Target: an archaeal DUF424 family protein, possibly a single domain of it.

Target sequence: MISVQFHENVVSLCDSELIGKTFEEGKHFLVVSEIFYRGEEMNKKKVIEVLKNAISINLVGKKTIAIALEEGFIQKKDIIHIQGVPHVQIYAF

Starting nanobody, numbered sequentially along the chain: EVQLVESGGGLVEAGGSLRLSCVASGLTLSKYNLAWFRQVPGQEREFVSHIGYNGAYTYYADSVKGRFTISRDNAKNAMYLQMNELKPDDTAVYYCAARLPGKYGSGPGYTADFWGQGTQVTVSS

Predicted complex (target, then binder):
């Protein structure tokens, strides 16, 4: 399942099982905080619709990012990995 | 030929209201995510508001939230920006923009498929 949260100017989408975890690699870390990432659980079809409508996105996890890659919304160069967890941030402003 | 044409700009006293329109020709706006940006000469374009292609998702810059309302009317092939409680700092050229759903830019900032020519909004004290 994918957790989707709508913020003022960004939509976060996260593999639900990752929420509450912290990943660290070198100087970089990823805090998958409940406040930022926990939201409505969505299936693939609904996730695609959300990604079509958003202006800025923050993605975490293999399931979420596989959908975005498959649909052509992101490219592999947009993805960073922290302890093997893929993460994408595309902010319009 | 594709054109996005803004209108409704003008001179208004602080505290007043204006309604901007963006009408398209050669383009079906219902297929696009739409946005308003503004620019003061010598500064970068500033995000104002965004509305999703199906109208379900709207976004506003913090500086305009609660004062501006974006809307779309697909039957008229138009987008609107209702601007209330205008301040001198809102003075700028306002541009409408259209972008295909899911098309995120690869560089910094916002990338649109089409931009309008702009309409001047001037807010006097």

All structures and binding outcomes here are computed predictions, not measurements.

## Variant 1: P101L/G102S

In the binder's CDR3, P101 rests against target K52, and G102 forms a backbone hydrogen bond with it. Replacing both is predicted to destabilize the complex. No reliable pose emerges. The loop may depend on proline's rigidity or glycine's small size, but the pair cannot separate those explanations.

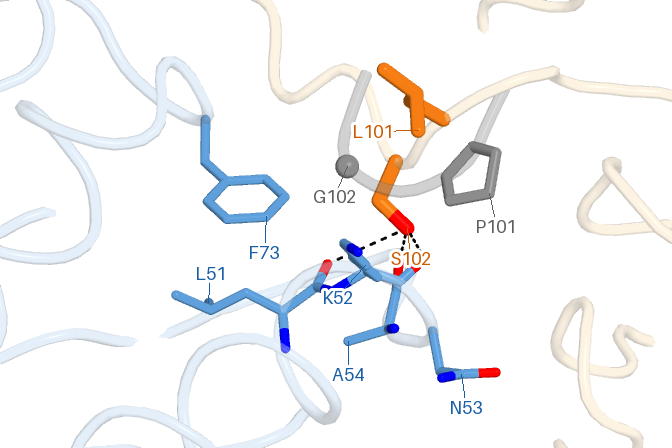
P101L/G102S near target K52, N53 and F73, with old side chains in gray, new ones in orange and target residues in blue. Each close-up shows one of several predicted models, with close polar atoms joined by dashes; only those that persist from model to model count as bonds in the text.

## Variant 2: P101I

Here only the proline touching target K52 changes. The mutation is predicted to be harmless, with no gain, so the start remains the reference. I101 only grazes K52 and binder G102 loses its hydrogen bond, while binder R99 gains contact with target I55. Neither the proline nor that bond seems essential.

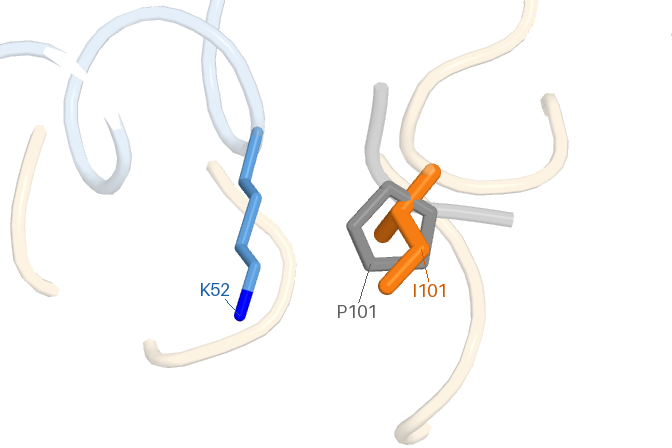
P101I beside target K52.

## Variant 3: Y53D

Y53 in CDR2 lies against target E49, K52 and N53, hydrogen bonding to E49 and, through its backbone, to N53. Aspartate comes out behind in the prediction, without a dependable pose. Losing the ring and placing a negative charge near E49 could both contribute.

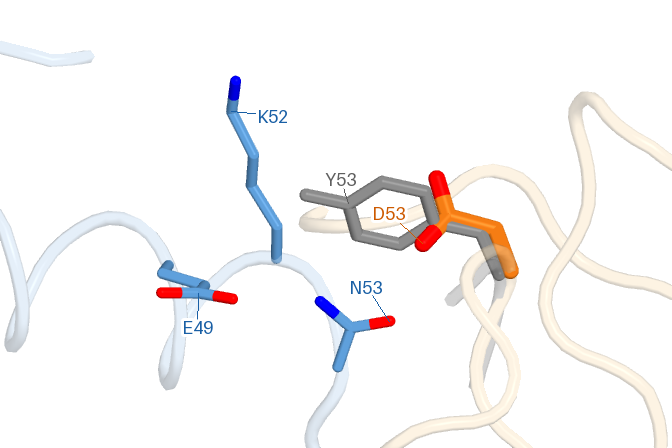
Y53D with target E49, K52 and N53.

## Variant 4: Y53W

The same tyrosine, covering target E49, K52 and N53, becomes a larger aromatic. This is predicted to be harmful, and the binder has no convincing placement. Aromatic character alone seems insufficient: the indole may fit poorly against this helix.

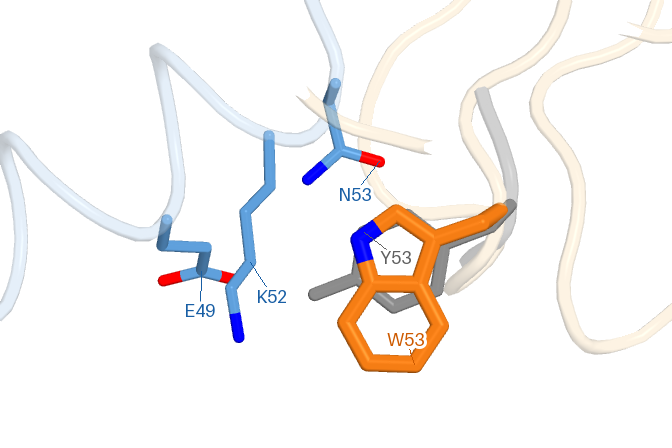
Y53W with target E49, K52 and N53.

## Variant 5: G102E

G102, whose backbone bonds to target K52, receives an acidic side chain. The prediction puts this variant behind, with an uncertain pose despite the nearby lysine. Since variant 2 lost the bond without penalty, crowding or restricted backbone geometry is the likelier cause, which could also explain variant 1.

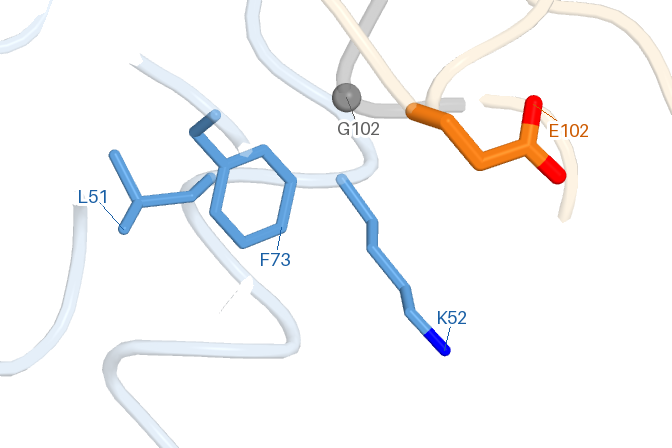
G102E near target L51, K52 and F73.

## Variant 6: N33D/N54L

N33 in CDR1 hydrogen bonds to the backbone of target K52, and N54 in CDR2 to target E49. Together the mutations are predicted to destabilize the complex, leaving no trustworthy pose. Aspartate cannot donate a hydrogen bond as asparagine does, and leucine has no polar group, but either change could be responsible.

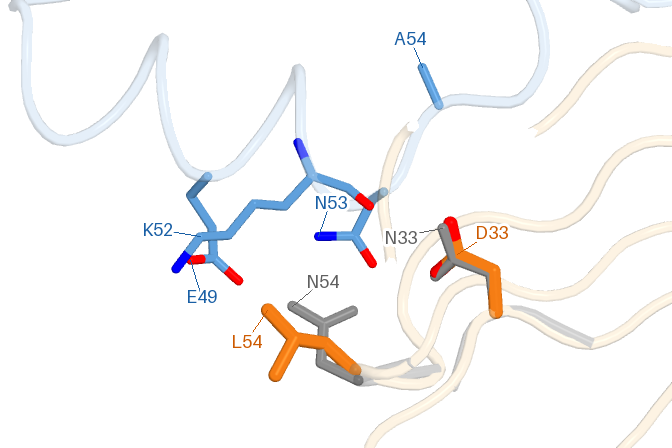
N33D/N54L laid onto the reference pose, with target E49, K52, N53 and A54.

## Variant 7: Y110H

Y110 in CDR3 contacts target I55 and A92 and shares a backbone hydrogen bond with A92. Histidine comes out level in the prediction and is not kept. It hardly reaches A92, but binder F37 now meets target F93, and binder R99 engages target A54 and I55. These gains may offset the smaller ring and the contacts lost in CDR2.

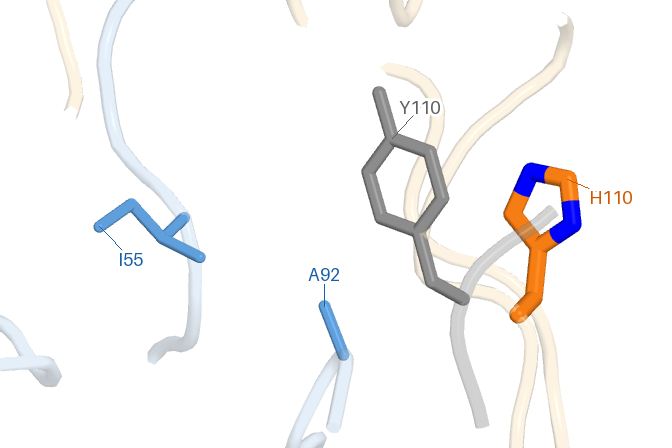
Y110H with target I55 and A92.

## Variant 8: Y104M

Y104 in CDR3 sits on a hydrophobic patch of target A54, I55, I57, F73 and I90, and hydrogen bonds to the backbone of target L51. Methionine is predicted to be harmful. The pose becomes unreliable, perhaps because a flexible, unbranched chain anchors the loop poorly.

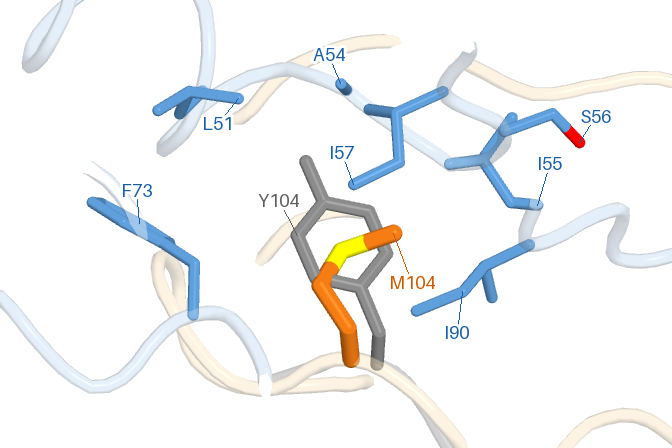
Y104M among target L51, A54, I55, I57, F73 and I90.

## Variant 9: Y53F/Y59W

Both are CDR2 tyrosines: Y53 bonds to target E49, while Y59 touches target E8, N9, V11 and I55. The pair is predicted to stabilize the complex and becomes the reference. F53 keeps target K52 and N53 but loses E49, and W59 reaches target F6, V11, N53 and A54. The broader indole may cover more nonpolar surface, though this variant cannot assign the credit.

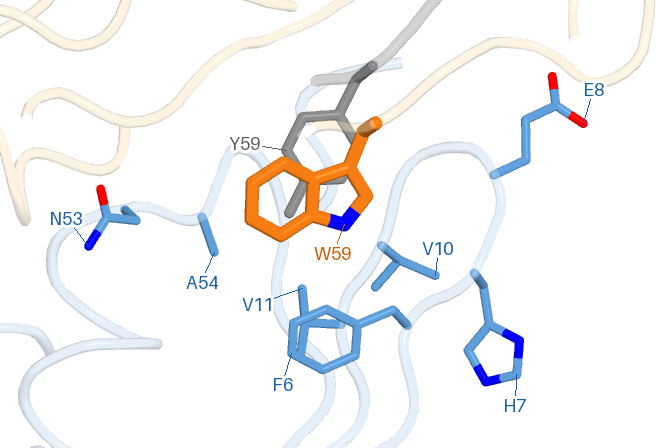
Y59W with target F6, E8, V11, N53 and A54.

## Variant 10: F53Y

F53, lying against target K52 and N53, regains its hydroxyl. This comes out ahead in the prediction, so the reference is now the start plus Y59W, which points to tryptophan as the source of the previous gain. Y53 makes the same contacts as F53, without recovering the E49 bond. Binder K65 forms a salt bridge with target E8, but nothing local explains the improvement.

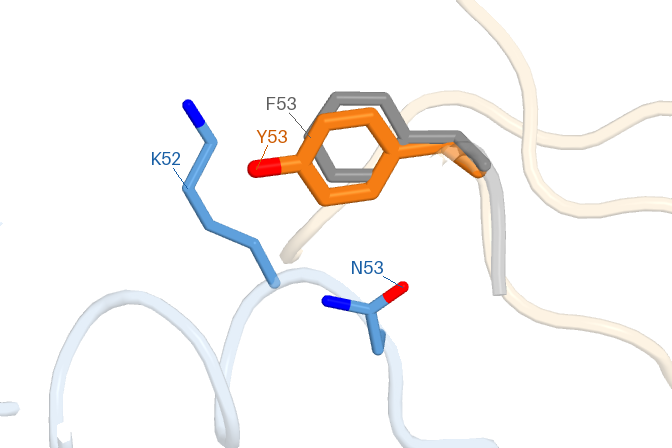
F53Y with target K52 and N53.

## Variant 11: Y104M

Y104 still covers the hydrophobic patch around target I55, I57 and F73, and methionine is tried with binder W59 present. It is predicted to destabilize the complex severely. Again no credible pose appears, so the CDR2 change apparently cannot compensate.

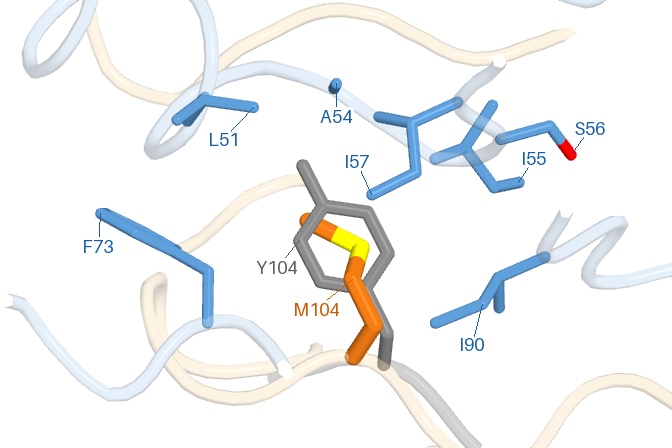
Y104M among target L51, A54, I55, I57, F73 and I90.

## Variant 12: Y104F

This removes only the hydroxyl that bonds to the backbone of target L51. The predicted effect is neutral, and the reference keeps tyrosine. F104 retains target A54, I55, I57, F73 and I90, suggesting that hydrophobic fit matters more than the hydrogen bond.

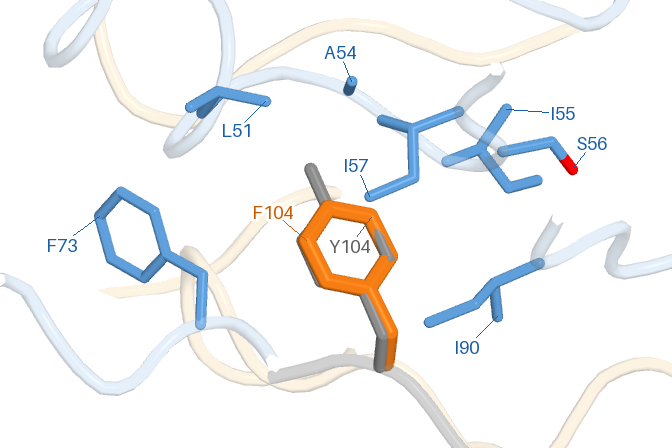
Y104F among target L51, A54, I55, I57, F73 and I90.

## Variant 13: N54I

Binder N54 hydrogen bonds to target E49 and, through its backbone, to target N53. Isoleucine is predicted to be helpful and is carried forward. I54 packs against both residues and keeps the backbone bond, while binder Y57 now bonds to E49 and touches target V50. The likely benefit is added packing, with a neighbor taking over the polar role. Losing the asparagine was therefore probably not enough to explain variant 6.

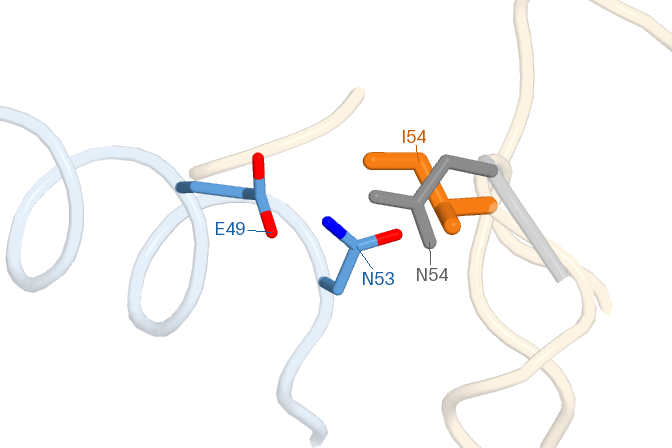
N54I with target E49 and N53.

## Variant 14: Y104L

Y104, on the hydrophobic patch and bonded to target L51, becomes a branched aliphatic residue. Leucine is predicted to stabilize the complex and joins the reference. L104 contacts target I55 and I57 and makes a backbone hydrogen bond with target F73. Binder Y60 gains a backbone bond to target E8, and binder D62 is no longer close to that like charge, though the bond from binder G102 is lost. A compact side chain may let the binder settle differently while holding its shape better than methionine, which was only tried without I54.

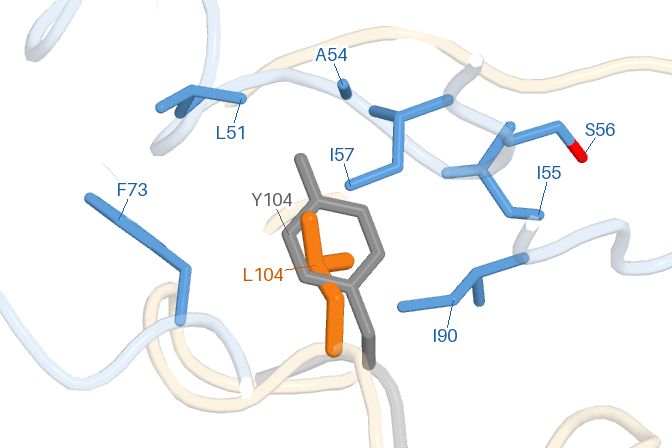
Y104L among target L51, A54, I55, I57, F73 and I90.

## Variant 15: Y53F

Y53, against target K52 and N53, loses its hydroxyl with no accompanying mutation. Phenylalanine comes out behind in the prediction. The contacts are unchanged and offer no explanation, but the preference for tyrosine agrees with variant 10.

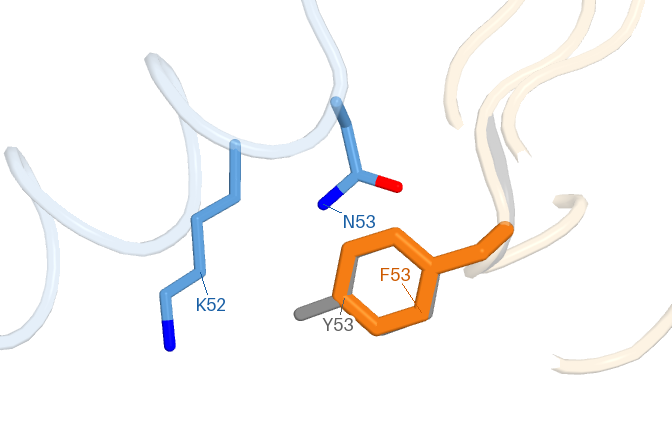
Y53F with target K52 and N53.

## Variant 16: W59Y

W59 spans target F6, E8 through V11, N53 and A54, and hydrogen bonds to the backbone of target H7. Returning to tyrosine is predicted to be helpful, giving a new reference. Y59 keeps E8 through V11 and regains target I55. The best ring here seems to depend on context: with binder I54 and L104 present, the smaller one may sit more comfortably.

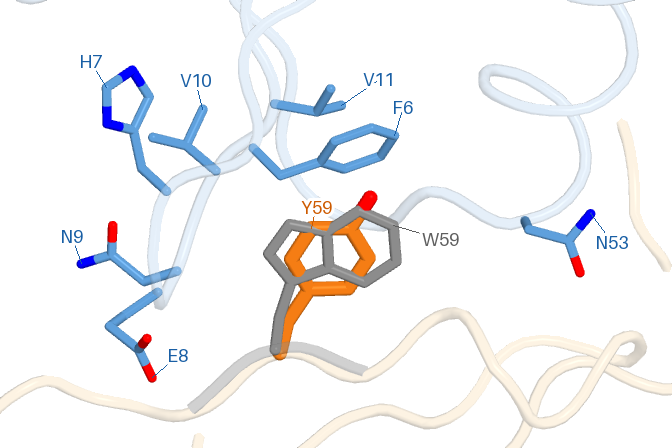
W59Y with target F6, H7, E8, N9, V10, V11 and N53.

## Variant 17: I54W

Binder I54, packed against target E49 and N53, becomes much bulkier. This is predicted to be very harmful, and no well-defined pose is found. There is probably too little room beside the helix for an indole.

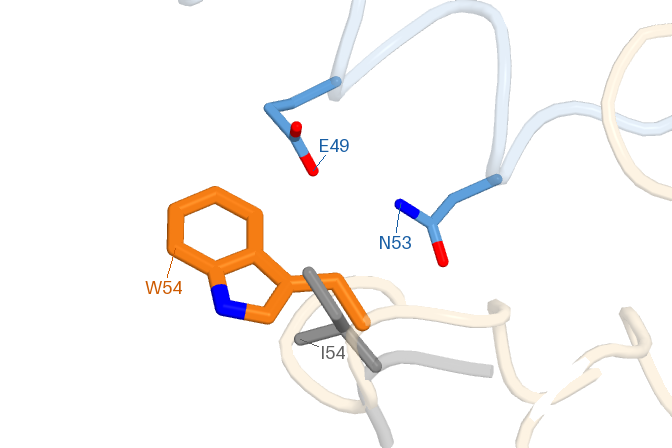
I54W with target E49 and N53.

## Variant 18: G52S

G52 in CDR2 makes only glancing contact with target N53. Serine comes out far behind in the prediction, with no secure placement. So faint a contact explains little, but glycine may allow a close approach or a backbone shape that serine does not.

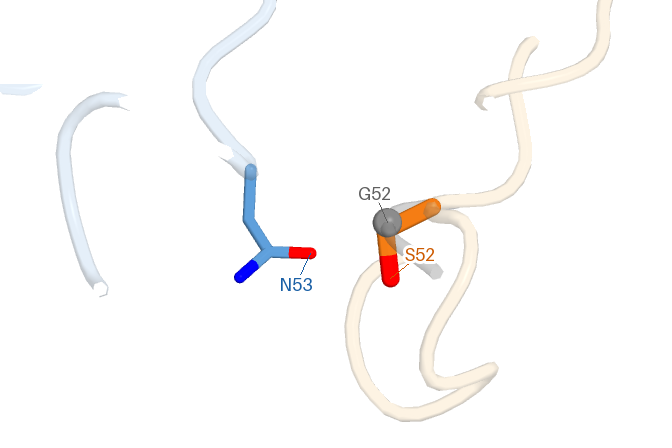
G52S beside target N53.

## The best design and what the target favors

The best design is variant 16, which carries N54I/Y104L relative to the start. It comes out far ahead of the start in the prediction, with a confidently modelled interface.

Final sequence: EVQLVESGGGLVEAGGSLRLSCVASGLTLSKYNLAWFRQVPGQEREFVSHIGYIGAYTYYADSVKGRFTISRDNAKNAMYLQMNELKPDDTAVYYCAARLPGKLGSGPGYTADFWGQGTQVTVSS

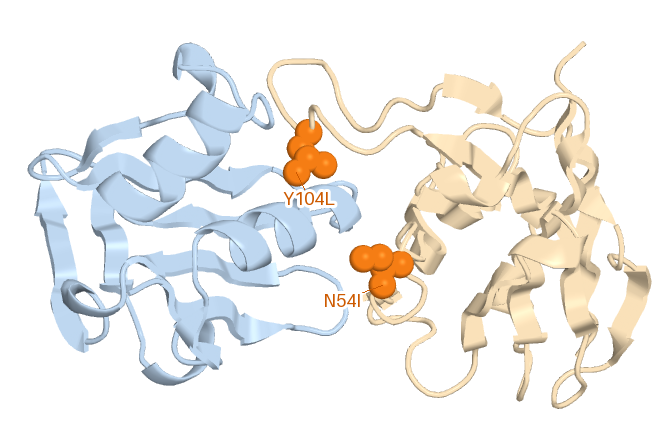
The final complex, with the target in pale blue, the binder in pale orange and side chains that differ from the start as orange spheres.

The predictions favor a binder that covers two neighboring surfaces. On the hydrophobic patch around target I55, I57 and F73, binder position 104 does best with leucine, while tyrosine and phenylalanine are workable. In the final model, the neighboring binder residues G105 and S106 add hydrogen bonds to target F73, Q75 and D78, and binder F47, H50 and Y110 also cover target I55.

Along the target helix from E49 to N53, the predictions favor tyrosine at binder position 53 and isoleucine at 54, with binder Y57 supplying the hydrogen bond to E49. Binder position 59 suits an aromatic ring against target E8 through V11, preferably tyrosine once I54 and L104 are present. Binder positions 101 and 110 tolerate isoleucine and histidine, respectively.

The predictions argue for keeping the binder's glycines at 52 and 102, and for avoiding methionine at 104, aspartate or phenylalanine at 53, tryptophan at 53 or 54, and the N33D/N54L combination.